The target was an ABM domain-containing protein from Alphaproteobacteria.

Target sequence: MIVRTWMAYAKPDNARAYRDHLTAHVIPKLQKLHGFEGLELCSAQRGDLVELLVISRWESMDAVKAFAGPKPERAVVEPGAQAVLEEFDDVVFHYEVALDAPGA

Starting nanobody, numbered sequentially along the chain: QVQLVETGGGLVQTGGSLRLSCKASGRTSSIKGMGWFRQAPGKERDFVAKIRFILNSTTYADSVKGRFTISRDNASNMVYLLMNNLKPEDTAVYYCAAAISLRGVGEIPSTYDYWGQGTQVTVSS

Computed backbone of the complex, before any changes:
Amino acid sequence: MIVRTWMAYAKPDNARAYRDHLTAHVIPKLQKLHGFEGLELCSAQRGDLVELLVISRWESMDAVKAFAGPKPERAVVEPGAQAVLEEFDDVVFHYEVALDAPGA
Amino acid sequence: QVQLVETGGGLVQTGGSLRLSCKASGRTSSIKGMGWFRQAPGKERDFVAKIRFILNSTTYADSVKGRFTISRDNASNMVYLLMNNLKPEDTAVYYCAAAISLRGVGEIPSTYDYWGQGTQVTVSS
């Protein structure tokens, strides 16, 4: 299992708009892809901005490449998302899950 | 590609002040933040200070807090390190570094994507 992480910043109202964009436009497309295992949107207030961390889970790097193309370390950021973000990474980080311990 | 050039190093007395400059050139729009590191002879590169360009968020090593200030010139691709109340233990080669990811702006050298050649700072007693 592969974890794919991406970071961005938005104004508080636009962080909500980003979540709505993700829900309406991005997540439905991801859910149709073979090997997509899920997504979490995490947020934290940082001064006047909200730090956003998108964590997606994938079966394999091949599944990630089917979504992101042959250079999977490049971020896939739709124009609608770009319009509501103050700053975002053009690169993403991938991690192989080394330990997956369930809760009680 | 990004190039970084440090300037402003030199010899200074204990208790003195010095300002280092780091000029970035090339594809600078991709830079998310910059850091200063230092390396004394026979030692590893140690974290000194970092600035994340969003919010101008700054972080300092404990050994320099209250004495050093990292800042950015919004009109240029310049990052500065103002060093006050210098001590002999501050003697080192100082390096600037740039990261092209928000997570890359850290306290560990390996998270940075581009490095300058360094500038010598020598603090005499």
């Amino acid at each position: 299992m592969i974890v794919r992480t991406w970071m961005a910043y938005a104004k508080p109202d636009n962080a909500r708009a980003y979540r709505d964009h993700l829900t309406a436009h991005v997540i439905p497309k991801l859910q149709k892809l073979h090997g997509f295992e899920g997504l979490e949107l995490c947020s934290a207030q940082r001064g006047d901005l909200v730090e956003l961390l998108v964590i997606s889970r994938w079966e394999s790097m091949d599944a990630v490449k089917a979504f992101a193309g042959p250079k999977p370390e490049r971020a896939v950021v739709e124009p609608g998302a770009q319009a509501v973000l103050e700053e975002f990474d053009d690169v993403v980080f991938h991690y192989e899950v080394a330990l997956d311990a369930p809760g009680a | 590609q990004v190039q970084l050039v440090e300037t402003g190093g030199g010899l200074v007395q204990t208790g003195g002040s010095l300002r280092l400059s780091c000029k970035a050139s090339g594809r600078t729009s991709s830079i998310k933040g910059m850091g200063w590191f230092r390396q004394a002879p026979g030692k590893e590169r140690d974290f000194v200070a970092k600035i994340r360009f969003i919010l101008n968020s700054t972080t300092y090593a404990d050994s320099v807090k209250g004495r050093f200030t990292i800042s950015r010139d919004n009109a240029s691709n310049m990052v500065y390190l103002l060093m006050n109340n210098l001590k002999p233990e501050d003697t080192a080669v100082y390096y600037c570094a740039a990261a092209i990811s928000l997570r890359g702006v850290g306290e560990i050298p390996s998270t940075y994507d581009y490095w300058g050649q360094g500038t010598q700072v020598t603090v005499s007693s």

All structures and binding effects described here, however plausible, were computed rather than measured.

## Step 1: I54V/G104S

The binder's Ile54, in CDR2, lay against target Tyr9, Leu49 and Glu87, while Gly104, in CDR3, had no lasting contact. Once I54V/G104S was introduced, the nanobody became a tighter binder in the prediction, and this variant became the parent sequence.

Val54 kept target Tyr9 and Glu87, and Ser104 grazed Phe93. Binder Leu55 reached Tyr9, and Ser101 and Arg103 gained hydrogen bonds to target Asp89 and the Thr5 backbone, respectively, although Arg52 lost its bonds to Tyr9 and Glu51. The loops may have settled differently, but neither swap could be credited alone.

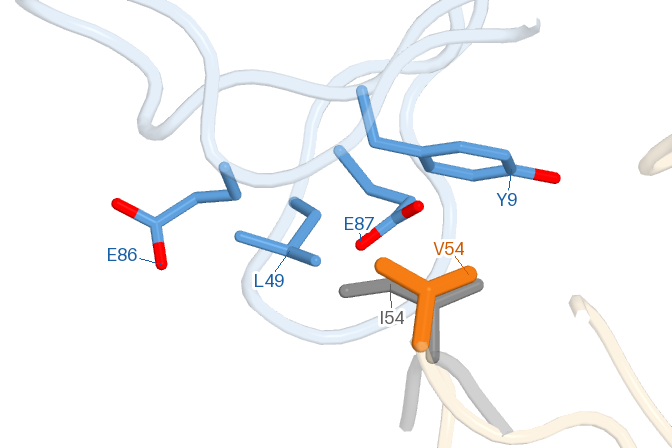
I54V beside target Tyr9, Leu49, Glu86 and Glu87, with the old side chain gray, the new one orange and the target blue. Only one of the repeated predictions is pictured each time, with dashes for its possible hydrogen bonds; the text counts only contacts that most of the models share.

## Step 2: L55W/S101R

Binder Leu55 rested on target Tyr9 and Arg46, and Ser101 touched Phe93 and hydrogen-bonded to Asp89. What happened to predicted binding with L55W/S101R was that it fell sharply.

No reliable binding arrangement emerged. Both replacements were much bulkier, so crowding at either site was a possible cause.

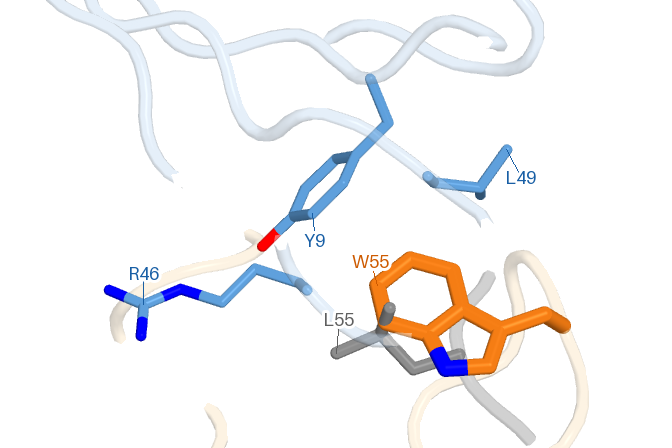
L55W with target Tyr9, Arg46 and Leu49.

## Step 3: K32V/R103K

The binder's Lys32, in CDR1, formed a salt bridge with target Glu87 and a hydrogen bond to the Phe88 backbone. Arg103 hydrogen-bonded to Thr5 and lay across Met7 and Phe93. Seemingly, the K32V/R103K variant's predicted affinity was far lower than the parent's.

The complex could not be modelled with confidence. Valine cannot form a salt bridge, and lysine keeps arginine's charge without its flat, multiply hydrogen-bonding tip. Either loss could have mattered.

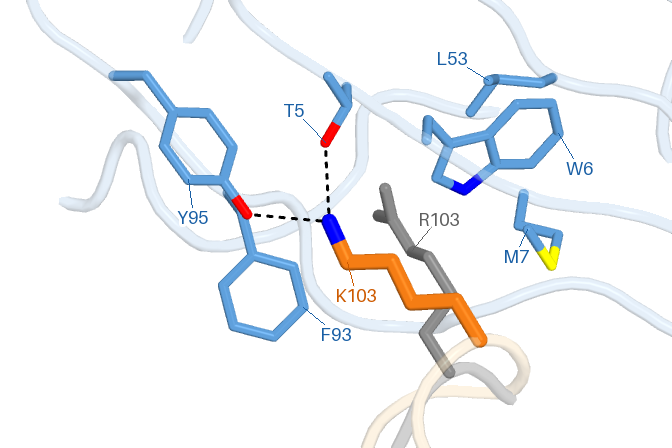
R103K with target Thr5, Met7, Phe93 and Tyr95.

## Step 4: K32R/L102T

Binder Lys32 paired with target Glu87, while Leu102 nestled among Met7, Tyr9, Phe88 and Asp89, bonding to Asp89 through its backbone. Once K32R/L102T was made, the modelled interaction was undermined.

Arg32 kept the hydrogen bond to Phe88 but moved its salt bridging to target Asp89 and Asp90. Thr102 touched only Tyr9. Lost hydrophobic packing seemed a likely cost, though Arg32, or a new close approach between the binder's own Arg27 and Arg74, could have contributed.

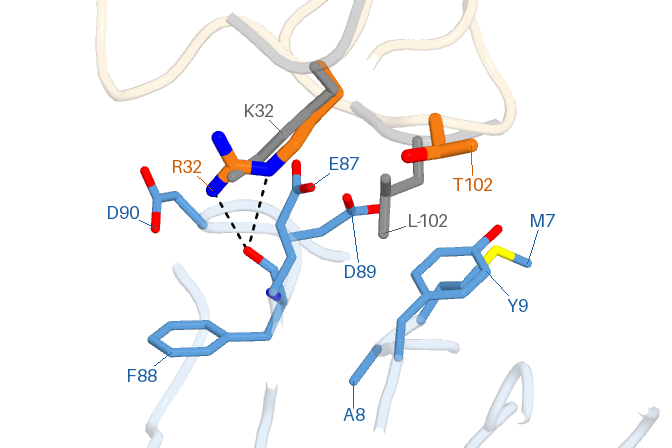
K32R/L102T with target Met7, Tyr9, Glu87, Phe88, Asp89 and Asp90.

## Step 5: S101A

Binder Ser101 touched target Phe93 and offered its hydroxyl to Asp89. Once S101A was introduced, the nanobody became a tighter binder by prediction, and the swap joined the parent sequence.

Ala101 kept the Phe93 contact without the hydrogen bond, and binder Arg103 lost its bond to the Thr5 backbone. These contacts did not explain the gain. Perhaps a methyl group suited the aromatic neighbor better than a hydroxyl, which is costly to strip of water.

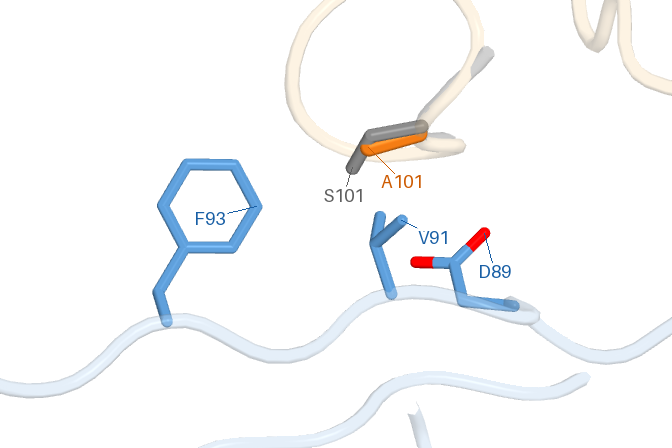
S101A with target Asp89, Val91 and Phe93.

## Step 6: R52S/L55S

In the new parent, binder Arg52 in CDR2 again hydrogen-bonded to target Tyr9 and formed a salt bridge with Glu51. Leu55 covered Tyr9, Arg46 and Leu49. With R52S/L55S, computed binding went down steeply.

No dependable placement was found. The serines probably removed both a charge pair and a hydrophobic contact, whose separate costs remained unknown.

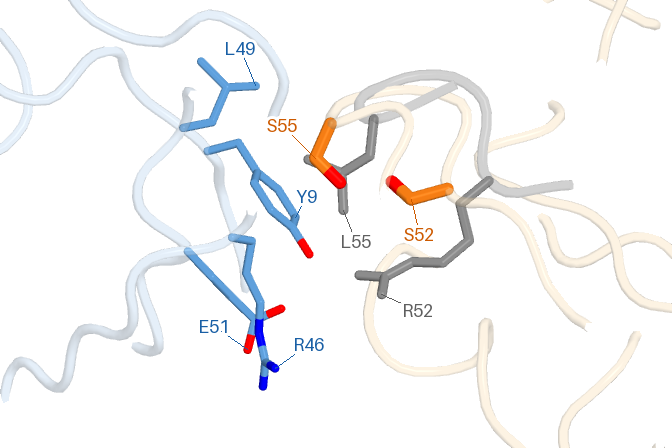
R52S/L55S with target Tyr9, Arg46, Leu49 and Glu51.

## Step 7: R103A/S104A

Binder Arg103 hydrogen-bonded to target Thr5 and leaned on Met7 and Phe93, while Ser104 only brushed Phe93. The R103A/S104A variant's affinity appeared far lower than the parent's in the prediction.

Its position on the target was uncertain. Arginine had made the more extensive contacts, so its removal was the likelier cause, though this was not isolated.

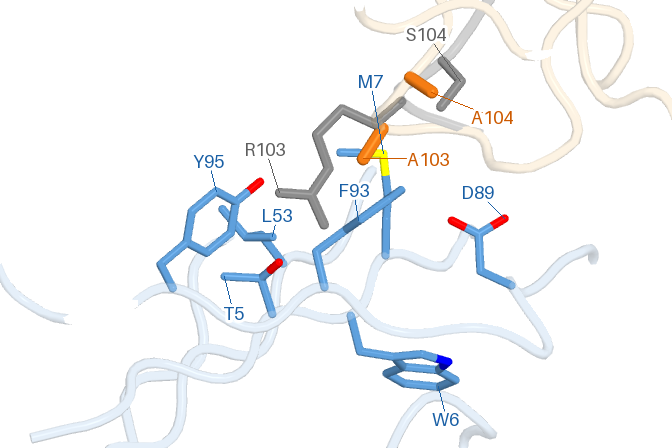
R103A/S104A with target Thr5, Met7, Asp89, Phe93 and Tyr95.

## Step 8: V54Y/R103E

Binder Val54 sat against target Tyr9 and Glu87, and Arg103 spanned Thr5, Met7 and Phe93. Once V54Y/R103E was made, the predicted interaction was severely undermined.

No convincing complex formed. Tyrosine may have been too large for its site, and glutamate reversed a charge near the target's acidic Asp89.

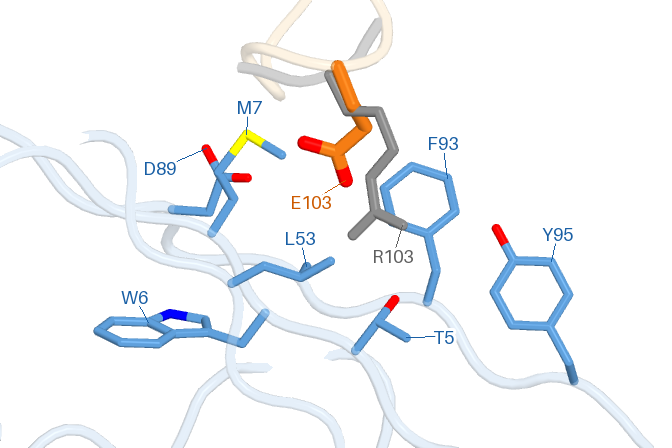
The R103E swap, with the variant laid onto the parent's pose, near target Thr5, Met7, Asp89 and Phe93.

## Step 9: R103F

This step changed only binder Arg103, with its hydrogen bond to target Thr5 and its packing against Met7 and Phe93. Once R103F was introduced, the nanobody became a much weaker binder in the model.

It could not be placed reliably. A ring might have suited Met7 and Phe93, but it could not donate hydrogen bonds. Together with the lysine, alanine and glutamate variants, this suggested a need for arginine's combination of reach, flat surface and polar tip.

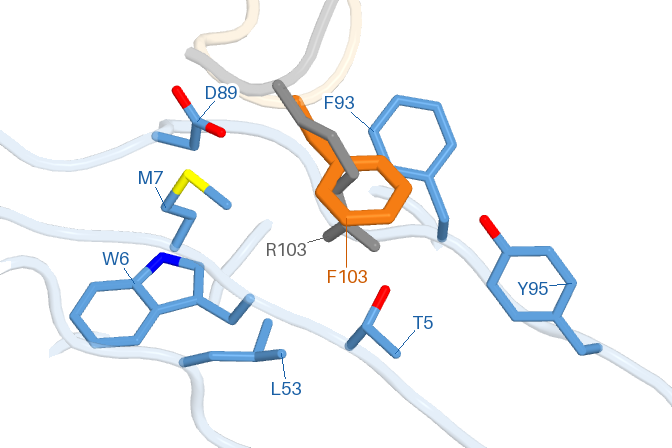
R103F with target Thr5, Met7, Phe93 and Tyr95.

## Step 10: K32H/L102G

Binder Lys32 engaged target Glu87 and the Phe88 backbone, and Leu102 contacted Met7, Ala8, Tyr9, Phe88 and Asp89. What happened to predicted binding with K32H/L102G was a large drop.

The model gave no trustworthy arrangement. Histidine, shorter and mostly neutral, was probably a poor partner for Glu87, while glycine left no side chain for packing and may have loosened CDR3.

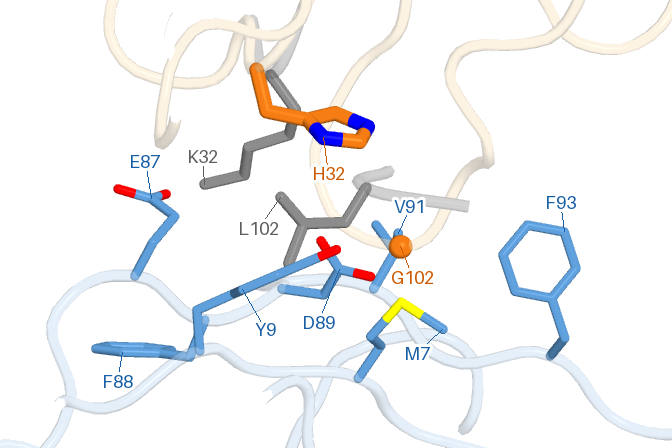
K32H/L102G, laid onto the parent's pose, with target Met7, Tyr9, Glu87, Phe88 and Asp89.

## Step 11: L55E

Binder Leu55 lay on target Tyr9, Arg46 and Leu49. Seemingly, the L55E variant's computed affinity was much lower than the parent's.

Glu55 only skimmed Tyr9 and Leu49 and formed no salt bridge with Arg46. Binder Arg52 gained packing on Tyr9, but Leu102 lost Phe88. Despite the nearby positive charge, this patch appeared to favor a hydrophobic partner.

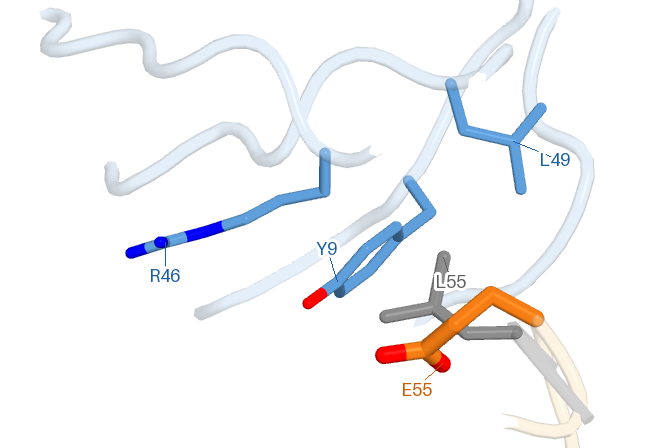
L55E with target Tyr9, Arg46 and Leu49.

## Step 12: L55V/L102Y

Binder Leu55 touched target Tyr9, Arg46 and Leu49, while Leu102 lay between the Met7–Tyr9 strand and Phe88 and Asp89. Once L55V/L102Y was made, the modelled interaction was greatly weakened.

Val55 no longer reached Arg46. Tyr102 kept Tyr9 and Asp89 and hydrogen-bonded to Glu87, but lost Met7, Ala8 and Phe88. Its hydroxyl may have drawn the ring away from the hydrophobic surface, although the shorter Val55 could also have been responsible.

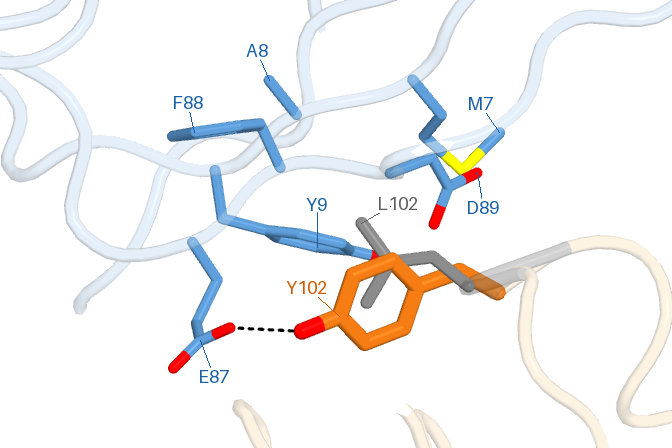
L102Y with target Met7, Tyr9, Glu87, Phe88 and Asp89.

## Step 13: V54E

Binder Val54 rested against target Tyr9 and Glu87. Once V54E was introduced, the nanobody became a far weaker binder by prediction.

Glu54 lost Tyr9 and touched only Glu87, placing like charges together. Binder Lys32 left Glu87 for Asp90, and Leu55 lost Arg46. Repulsion plausibly disturbed the neighboring contacts as well.

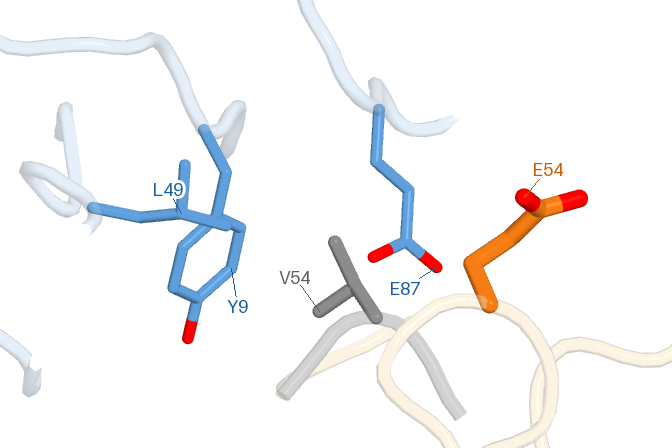
V54E with target Tyr9, Leu49 and Glu87.

## Step 14: L102V

Binder Leu102 contacted target Met7, Ala8, Tyr9, Phe88 and Asp89. With L102V, predicted binding went down markedly.

Val102 kept the backbone bond to Asp89 but packed only against Tyr9. Binder Ile100 gained target Val91, while Leu55 lost Arg46 and Leu49. Hydrophobicity alone seemed insufficient: valine, like the similarly shaped threonine, was probably too short.

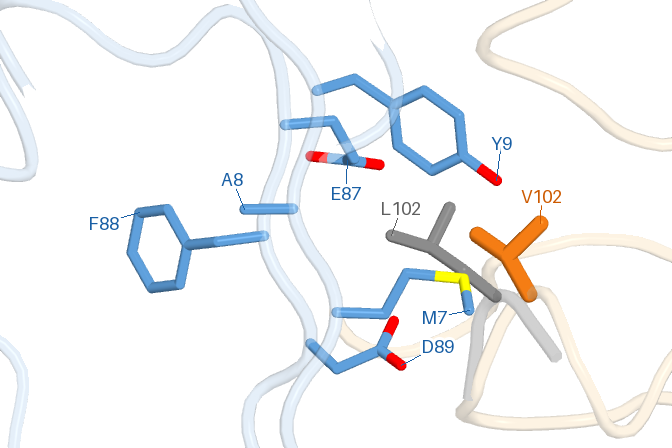
L102V with target Met7, Tyr9, Phe88 and Asp89.

## Step 15: L102F

Binder Leu102 bridged the target's Met7–Tyr9 strand and its Phe88 and Asp89. The L102F variant's predicted affinity appeared higher than the parent's, and it became the parent sequence.

Phe102 retained Met7, Tyr9, Phe88 and Asp89, including the backbone bond, and traded Ala8 for Glu87. Binder Arg103 gained a hydrogen bond to Tyr95, while Lys32 lost packing on Glu87 but kept its salt bridge. The ring probably filled the site more completely, without tyrosine's hydroxyl to accommodate.

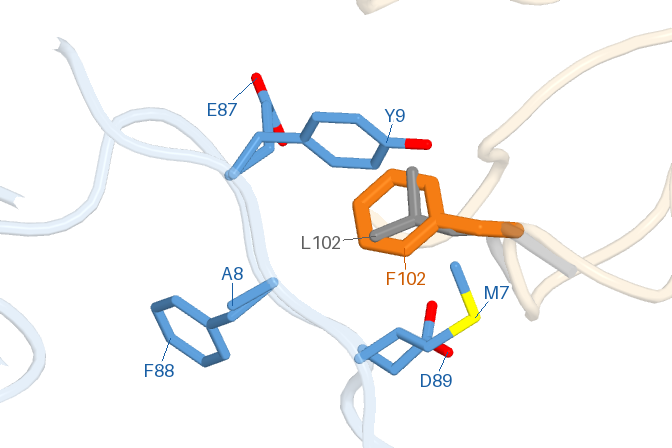
L102F with target Met7, Tyr9, Glu87, Phe88 and Asp89.

## Step 16: S104K

Binder Ser104 made only glancing contact with target Phe93. Once S104K was made, the predicted interaction was undermined.

Lys104 lay more fully against Phe93, so the contacts did not account for the decline. Restraining a long, charged side chain without a salt bridge may have cost more than the packing returned.

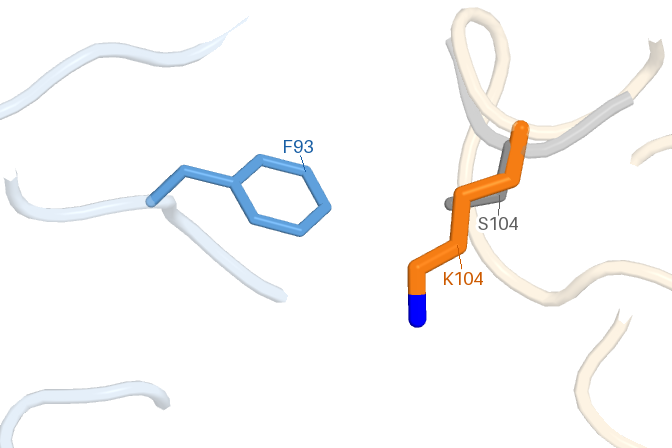
S104K with target Phe93.

## What the predictions favor

The best design carried I54V/S101A/L102F/G104S. It was predicted to bind far better than the starting nanobody, with a moderately confident interface.

Final sequence: QVQLVETGGGLVQTGGSLRLSCKASGRTSSIKGMGWFRQAPGKERDFVAKIRFVLNSTTYADSVKGRFTISRDNASNMVYLLMNNLKPEDTAVYYCAAAIAFRSVGEIPSTYDYWGQGTQVTVSS

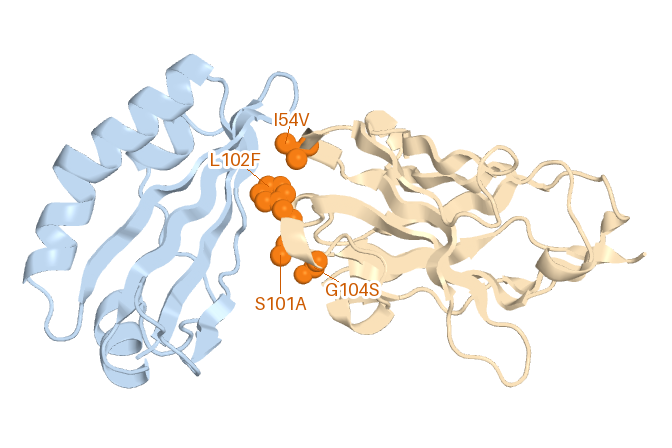
The final complex, with the target pale blue, the binder pale orange and the side chains that differ from the start as orange spheres.

In CDR3, the predictions favored a large hydrophobic side chain at binder position 102, best phenylalanine, against target Met7, Tyr9 and Phe88, with a backbone bond to Asp89. They favored arginine at 103, lying over Met7 and Phe93 and bonding to Thr5 and Tyr95. Small residues suited the flanks near Phe93: alanine at 101, and serine rather than lysine at 104.

In CDR2, they favored hydrophobic Val54 and Leu55 around target Tyr9. Binder Lys32 and Arg52 supplied positive charges for target Glu87 and Glu51, though each was only ever replaced alongside another swap.

The changes the predictions most clearly argued against were glutamate at binder position 54 or 55, shortening the side chain at 102, and replacing Arg103.